# Editing a nanobody against HisA1

Our target is 1-(5-phosphoribosyl)-5-[(5-phosphoribosylamino)methylideneamino] imidazole-4-carboxamide isomerase 1 (HisA1) from Ruegeria sp.

Target sequence: MMIYPTMELLDGRCVTLDKGNLDAPMIWHVDPVETAKGFAEAGAEWMHLTDFNALQGDSSNQDLVEELIRTAGLPIQLGGGIRSREQAEFWIEKGVGRVVIGTMAAYDPAAVAELAKYYPDQVVLAVDVWQGQVMTEGWRKSGAWTPEAFVKAFGNAPFAGILVTDIDSDMSDLDAQLGLISGLAEQAHSPVIASGVVRSKDDISRLKYLPNISGALVGRALFNKTITLEEAMETAQPNPEPVAEFL

Starting nanobody, numbered sequentially along the chain: EVQLVESGGGLVQPGGSLTLSCAASGFTFSSNYLAWYRQAPGKKRELVAGITSRGSTIYKDSVKGRFTISRDNAKNSVYLQMNSLRAEDTAVYYCATYSQDWKGTFDYWGQGTLVTVSS

Backbone model:
């Protein structure tokens, strides 16, 4: 199972949001470029990056995101405010590894399915869930989609991944969150990536025993130092099968 | 104690230029993110420009290409060079940074310096 060290930006700072609340971010006292380089130095194969200014139509982080793409030393999957083919193509041309698309996918599934076909292995579908409904507009609007119907609407579109976030219940009901993610993973035709469920390495151990989960985002737990990136990646490694000894 | 003191505000004609300065003390300046925010009457305080500890910069779209943020770690100062000023740039400009605690929002703000762009 792959670990995606996760960085979230607001006004050029590394942040964590509680249920998407932009008015009271938790700010981490770290440099974004040095932090991303640290992910590469620790041996991460990918990082996840969310631009919360771009989610609001604000391009203030654009130069910093471009700098991260050039200098971090690992491929980036980028989310936030990618609402058209032109915006997706802009970031792909800048050298981002993958674009993460949620709101546009909810409003125009056919256009996003077409984009995934045109850019194989470069489009990630975001599925943000609140109380059984797919959320859009940075978790501000409940859409018309159940998570199951939303994933099904894309058929066999060749997404690089399906990123599932359950934002319900203040993260207090981990078993329900894992049930949702596992259920979507069983029906999906693309790899599923779990988001918002890793608080410790025990959660990583639970996730790697679930069938069809290809990766997990780890954000807050890295920044509050509950787990190191090295520990997360080590815990996520497949267990070797036992070798029977008859002597 | 953390202090941020802005200066350089004033009255300027459209198309003119100003340089804002923020003198900082009471923290390790070279390791902190610093930003300029502004607030026009009846509007929310908004980001203008930010600069990371390593010198990476961000800008609000409406000022990009006209404003330049910079820092001088030897003088514990951050600057905002404002060129091609417009009436819409009229606001009180604030220098800001955050505390070292992991739950911080911007905890430290200067008193502000008024910039008026008027013919």
């Amino acid at each position: 199972m792959m670990i995606y060290p996760t960085m979230e930006l607001l006004d050029g700072r590394c942040v964590t949001l509680d249920k998407g609340n932009l008015d009271a971010p938790m700010i981490w006292h770290v440099d974004p470029v040095e932090t991303a380089k640290g992910f590469a130095e620790a041996g991460a194969e990918w990082m996840h990056l969310t631009d919360f200014n771009a989610l609001q139509g604000d391009s203030s982080n654009q130069d910093l995101v471009e700098e991260l793409i050039r200098t971090a030393g690992l491929p980036i999957q980028l989310g936030g405010g990618i609402r058209s083919r032109e915006q997706a193509e802009f970031w792909i041309e800048k050298g981002v590894g993958r674009v993460v698309i949620g709101t546009m996918a909810a409003y125009d599934p056919a256009a996003v399915a077409e984009l995934a076909k045109y850019y194989p292995d470069q489009v990630v579908l975001a599925v943000d869930v609140w109380q059984g409904q797919v959320m859009t507009e940075g978790w501000r609007k409940s859409g018309a989609w159940t998570p199951e119907a939303f994933v099904k609407a894309f058929g066999n579109a060749p997404f690089a991944g399906i990123l599932v976030t359950d934002i319900d219940s203040d993260m207090s009901d981990l078993d329900a969150q894992l049930g949702l993610i596992s259920g979507l993973a069983e029906q999906a035709h693309s790899p599923v990536i779990a988001s918002g469920v890793v608080r410790s390495k025990d959660d990583i151990s639970r996730l790697k025993y679930l069938p069809n989960i290809s990766g997990a985002l780890v954000g807050r737990a890295l920044f509050n130092k509950t787990i190191t990136l090295e520990e997360a990646m080590e815990t996520a490694q497949p267990n070797p099968e036992p070798v029977a000894e008859f002597l | 104690e953390v202090q941020l003191v802005e200066s350089g505000g004033g009255l300027v004609q459209p198309g003119g230029s100003l340089t804002l300065s923020c003198a900082a003390s009471g923290f390790t300046f070279s390791s902190n993110y610093l930003a300029w925010y502004r607030q026009a009457p009846g509007k929310k305080r908004e980001l203008v420009a930010g600069i990371t500890s390593r010198g990476s910069t961000i800008y609000k779209d409406s000022v990009k290409g006209r404003f330049t943020i910079s820092r001088d770690n030897a003088k514990n100062s951050v600057y905002l060079q404002m060129n091609s000023l417009r009436a819409e740039d009229t606001a009180v400009y604030y220098c800001a940074t955050y505390s070292q605690d992991w739950k911080g929002t911007f905890d430290y703000w200067g008193q502000g310096t008024l910039v008026t762009v008027s013919s």

Every structure and every effect on binding described here comes from computation, not from experiment.

## R54K, S56K and Y59T

We begin with the binder edits R54K, S56K and Y59T, and computed binding goes down sharply. Originally, R54 forms a salt bridge with target E34, S56 hydrogen-bonds to target E67, and Y59 grazes target S60. Lysines might seem suited to those acidic partners, but the variant cannot be placed reliably, and we cannot single out a culprit. The starting design remains our best so far, the incumbent.

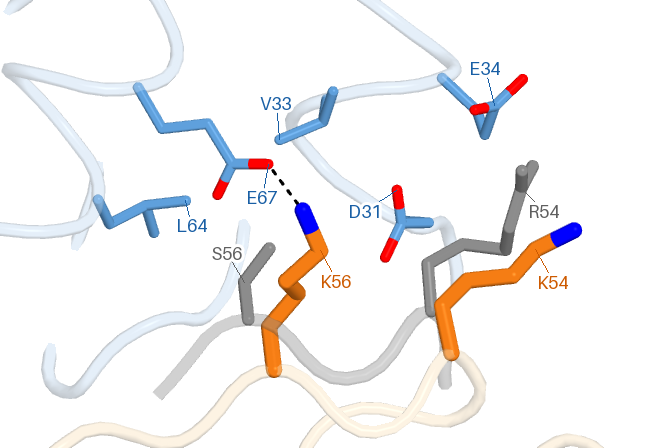
R54K and S56K near target D31, E34 and E67, with old side chains gray, new ones orange and target residues blue. Only one of the repeated predictions is pictured each time, with dashes for its possible hydrogen bonds; some don't hold up in repeat predictions, and the text doesn't count them.

## S53H and R54G

With S53H and R54G, computed binding goes up. In CDR2, histidine rests against target D31, which serine only brushed. Glycine gives up the salt bridge to target E34, but its backbone hydrogen-bonds to target D31. Meanwhile, in CDR3, Q100 meets target W28 and T105 bonds to the backbone of target I27. A closer fit plausibly outweighs the lost charge pair, and both edits carry forward.

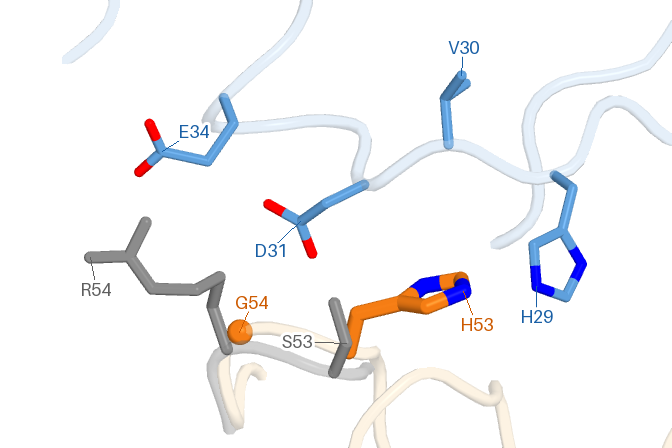
S53H and R54G beside target H29, V30, D31 and E34.

## S99T

S99T alone sends computed binding far down. This CDR3 serine has no stable target contact, yet one added methyl group leaves the binder without a dependable placement. The contacts do not explain it, and we keep the incumbent.

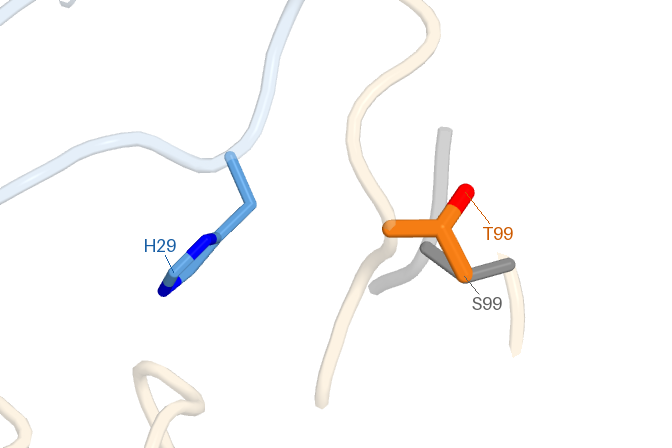
S99T near target H29, with the old binder overlaid.

## Q100I

Next comes Q100I, and computed binding drops steeply. Glutamine lies against target W28; with isoleucine, no trustworthy complex emerges. Perhaps this CDR3 position needs a flexible polar side chain rather than a branched hydrophobic one. Q100 stays.

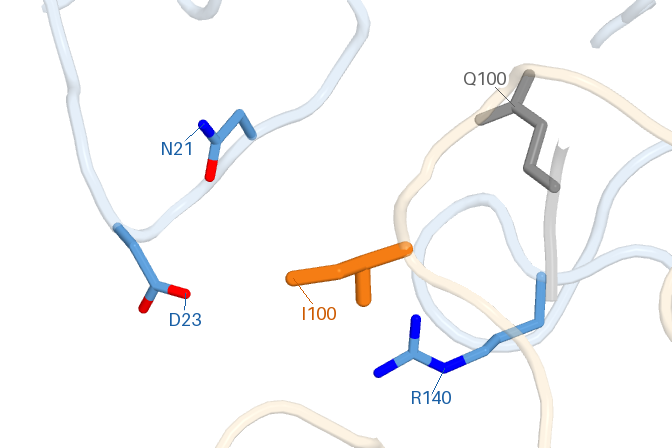
Q100I with target N21, D23 and R140, with the old binder overlaid.

## I58V and K60R

Pairing I58V with K60R brings computed binding down. In CDR2, the shorter valine keeps target G12 and L64 and trades target D11 for target S60. Framework position 60 only skims the target either way. New backbone hydrogen bonds appear elsewhere, but H53, Q100 and T105 lose contacts with target D31, W28 and I27, respectively. Those losses may be the cost, and the incumbent stands.

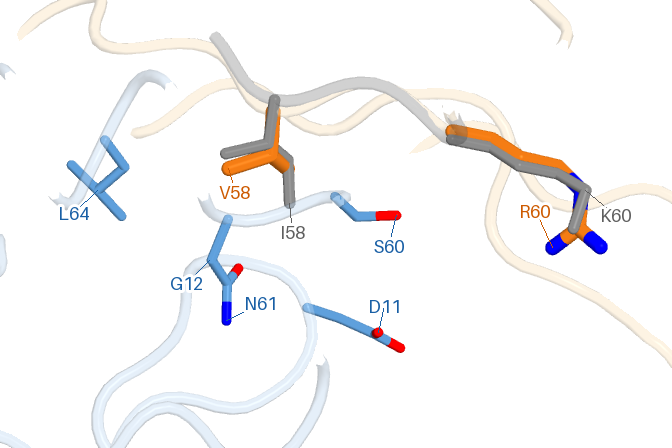
I58V and K60R near target D11, G12, S60 and L64.

## I58V, K64R and K103E

Now combine I58V with K64R and K103E: computed binding goes up. Valine makes the same trade as before, and E103 in CDR3 has no lasting partner in this complex. Framework R64, however, forms a salt bridge with target D63, which lysine scarcely reached. That charge pair is a plausible explanation, though it is not tested alone. All three edits join the incumbent.

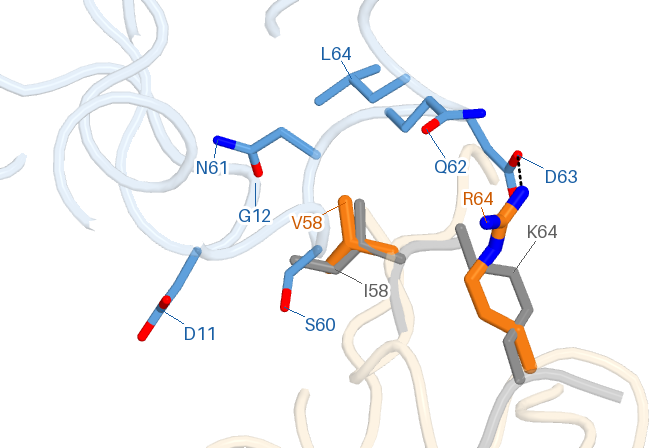
I58V and K64R with target G12, S60, D63 and L64.

## G54N, S56R, Q100L and D107Y

Under G54N, S56R, Q100L and D107Y, computed binding falls a long way. In the incumbent, G54 hydrogen-bonds to target D31, S56 to target E67, and Q100 to the backbone of target H29, while D107 grazes target I27. Leucine's side chain cannot make that bond, and the larger CDR2 residues may crowd the fit. With no reliable placement, this is only inference. We keep none of them.

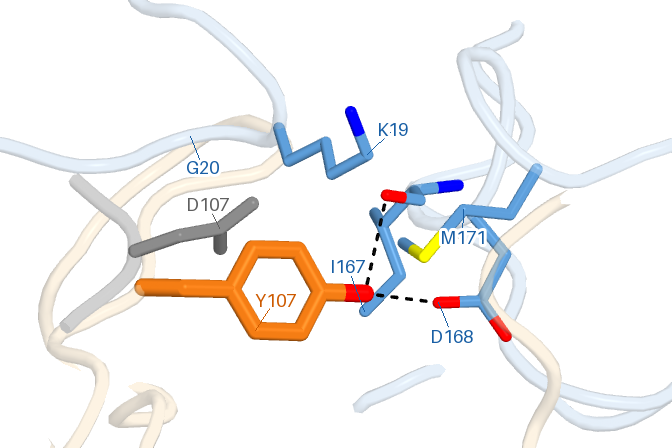
D107Y with target K19, G20, I167, D168 and M171, with the old binder overlaid.

## K60M, D101E, W102G and G104K

This variant carries K60M, D101E, W102G and G104K, and computed binding rises. The edited residues touch little: M60 still skims target S60, E101 stays clear, and G102 and K104 now brush target M26. The gains lie with their CDR3 neighbors, as Y98 and E103 settle against target W28 and Q100 against target H29. Losing a bulky tryptophan, by now without a stable contact, may let the loop seat better. The set carries forward together.

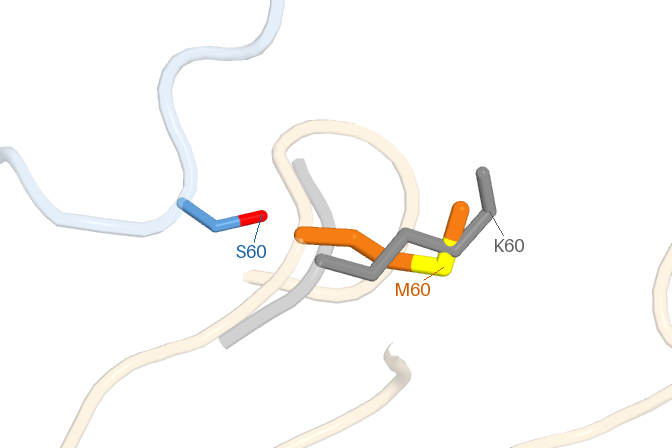
K60M beside target S60.

## F29V and S99V

F29V and S99V leave computed binding about level. Neither position, in CDR1 and CDR3 respectively, holds the target before or after. H53 gains a hydrogen bond to target H29, while Y98 loses its packing there and V58 leaves target S60. These shifts may cancel, and the incumbent stays.

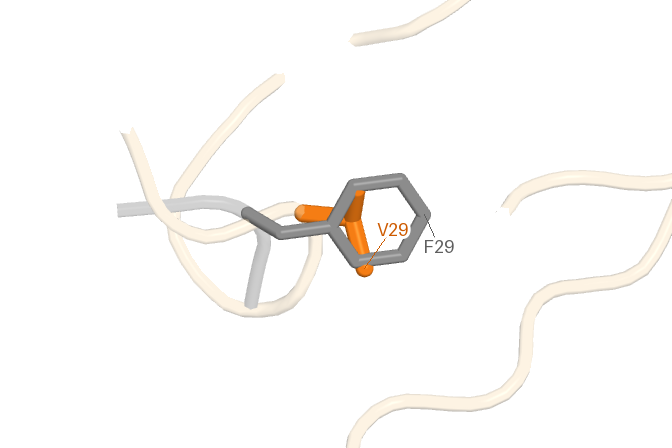
F29V, with no target residue close enough to draw.

## F29V, R64K and D107E

For F29V, R64K and D107E, computed binding probably goes down. Lysine keeps arginine's hydrogen bond to the backbone of target S59 but loses the salt bridge to target D63. V29 stays away from the target, and E107 loses a faint touch on target I27. This hints that arginine's reach matters beyond its charge. We retain the incumbent.

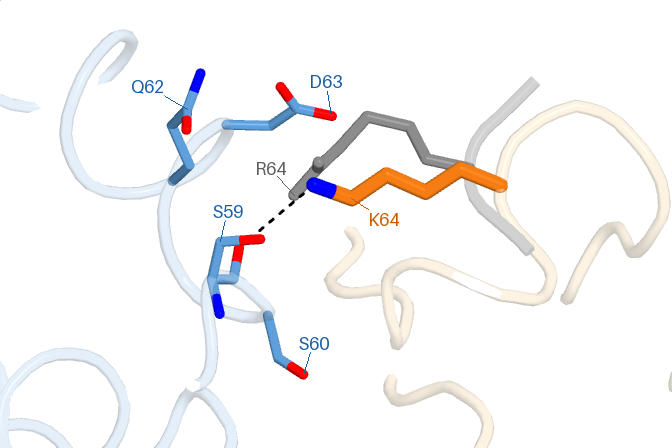
R64K near target S59, S60, Q62 and D63.

## N32Y, S56K and Y98K

With N32Y, S56K and Y98K, computed binding plunges. In the incumbent, CDR1's N32 touches target H29, S56 bonds to target E67, and Y98 lies across target R13, I27, W28 and H29. The variant docks differently, with Y32 on target A244, K56 grazing target Y209 and K98 bonded to the backbone of target K208. Removing the broad ring at 98 may help undo the original fit. Nothing carries forward.

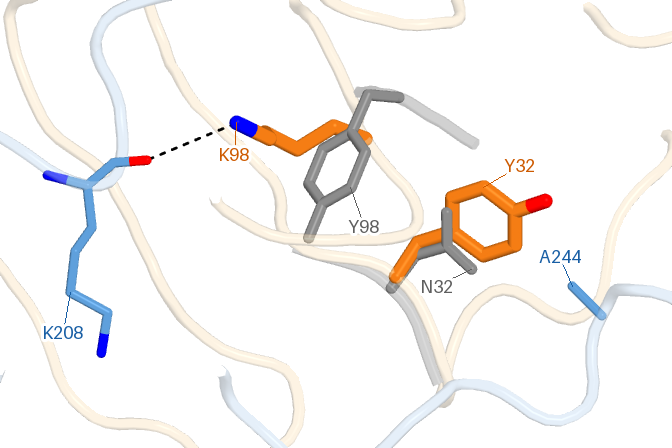
Y98K and N32Y with target K208 and A244, with the old binder overlaid.

## N32D, T52R and S56I

Together, N32D, T52R and S56I take computed binding far down. The original residues engage target H29, D31 and E67, respectively, and T52 also rests on target P32. Arginine may be too large here, and isoleucine lacks serine's hydroxyl, but there is no dependable complex to inspect. The incumbent holds.

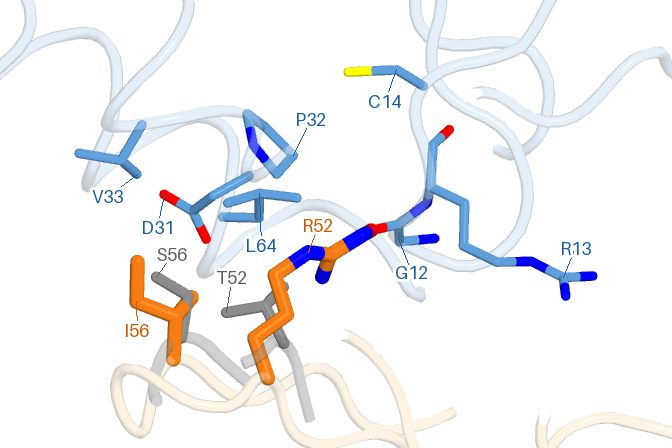
T52R and S56I among target R13, D31, P32, V33 and L64.

## F29V, S99T and D107E

When we combine F29V, S99T and D107E, computed binding goes up. Positions 29 and 99 still lack stable contacts, 107 still grazes target I27, and V58 loses target S60, so the contacts offer no explanation. Notice that S99T was very costly alone in an earlier incumbent: its effect appears to depend on the surrounding sequence. We carry all three forward.

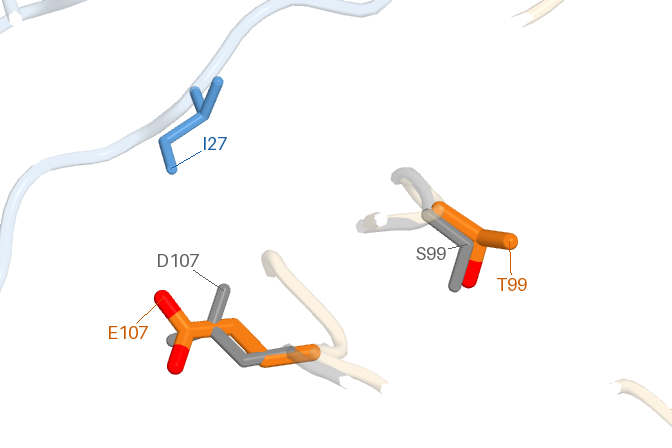
D107E and S99T with target I27.

## H53Q, A96V and E107D

After H53Q, A96V and E107D, computed binding is essentially unchanged. Glutamine packs less widely than histidine but preserves the bond to the backbone of target V30 and the contact with target D31, which may suffice. V96 and D107 make no stable contact. The incumbent remains.

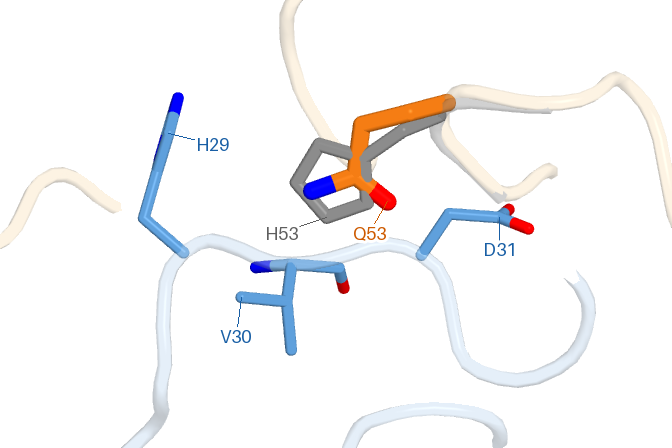
H53Q beside target H29, V30 and D31.

## V58I and Q100D

V58I with Q100D lowers computed binding greatly. Isoleucine regains target D11. Aspartate still touches target H29 but loses glutamine's backbone bond there and its contacts with target M26 and W28; Y98 also lets go of target W28. Since earlier incumbents accommodate I58, the shorter, charged aspartate is the likelier cause. Neither edit is kept.

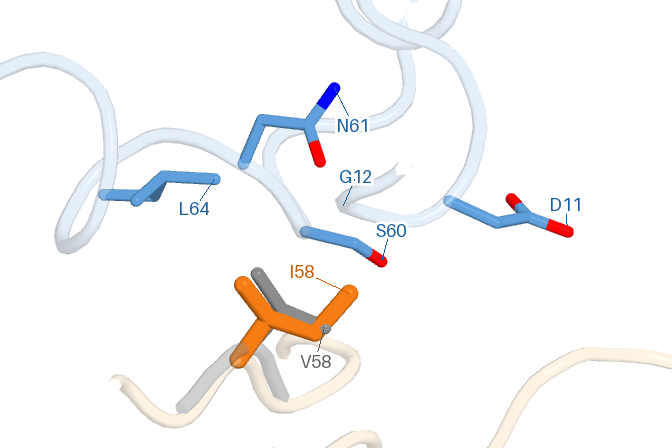
V58I near target D11, G12, S60 and L64.

## M60R, A96V and E107D

With M60R, A96V and E107D, computed binding hardly moves. Arginine skims target S60 just as methionine does, and V96 and D107 have no stable partner. Y98 gains a hydrogen bond to target R13, perhaps offsetting the one H53 loses to target V30. The incumbent stays.

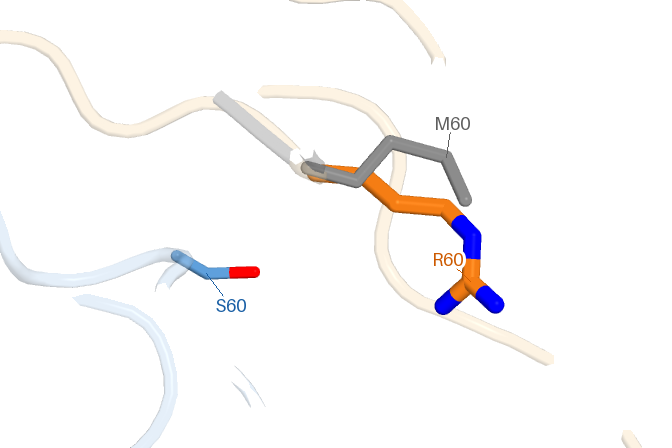
M60R beside target S60.

## What this target wants

The overall best is the variant that adds F29V, S99T and D107E, with computed binding far above the start. It inherits S53H, R54G, I58V, K60M, K64R, D101E, W102G, K103E and G104K.

Final sequence: EVQLVESGGGLVQPGGSLTLSCAASGFTVSSNYLAWYRQAPGKKRELVAGITHGGSTVYMDSVRGRFTISRDNAKNSVYLQMNSLRAEDTAVYYCATYTQEGEKTFEYWGQGTLVTVSS

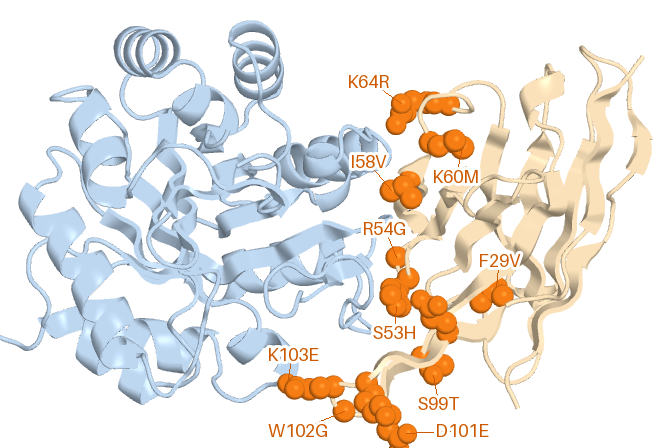
The final complex, with the target pale blue, the binder pale orange and side chains that differ from the start as orange spheres.

The predictions favor a CDR3 that covers target M26 through H29, with aromatic Y98, long polar Q100 and hydroxyl-bearing T105 each combining packing with a hydrogen bond to the target backbone. Acidic E103 ends up paired with target R220.

In CDR2, they favor compact T52 and G54 around target D31, histidine or glutamine at 53, small polar S56 facing target E67, and a hydrophobic residue at 58. In the framework, arginine at 64 appears to suit target D63, while position 60 seems permissive. Y33, Y37 and L47 surround target D11, though no variant tests them.

The predictions argue against replacing Q100 with hydrophobic or short acidic residues and, on evidence from combined edits only, against bulk at 52 or 56 and losing the ring at 98. They also favor rechecking noncontacting loop positions, such as 99, whenever the surrounding sequence changes.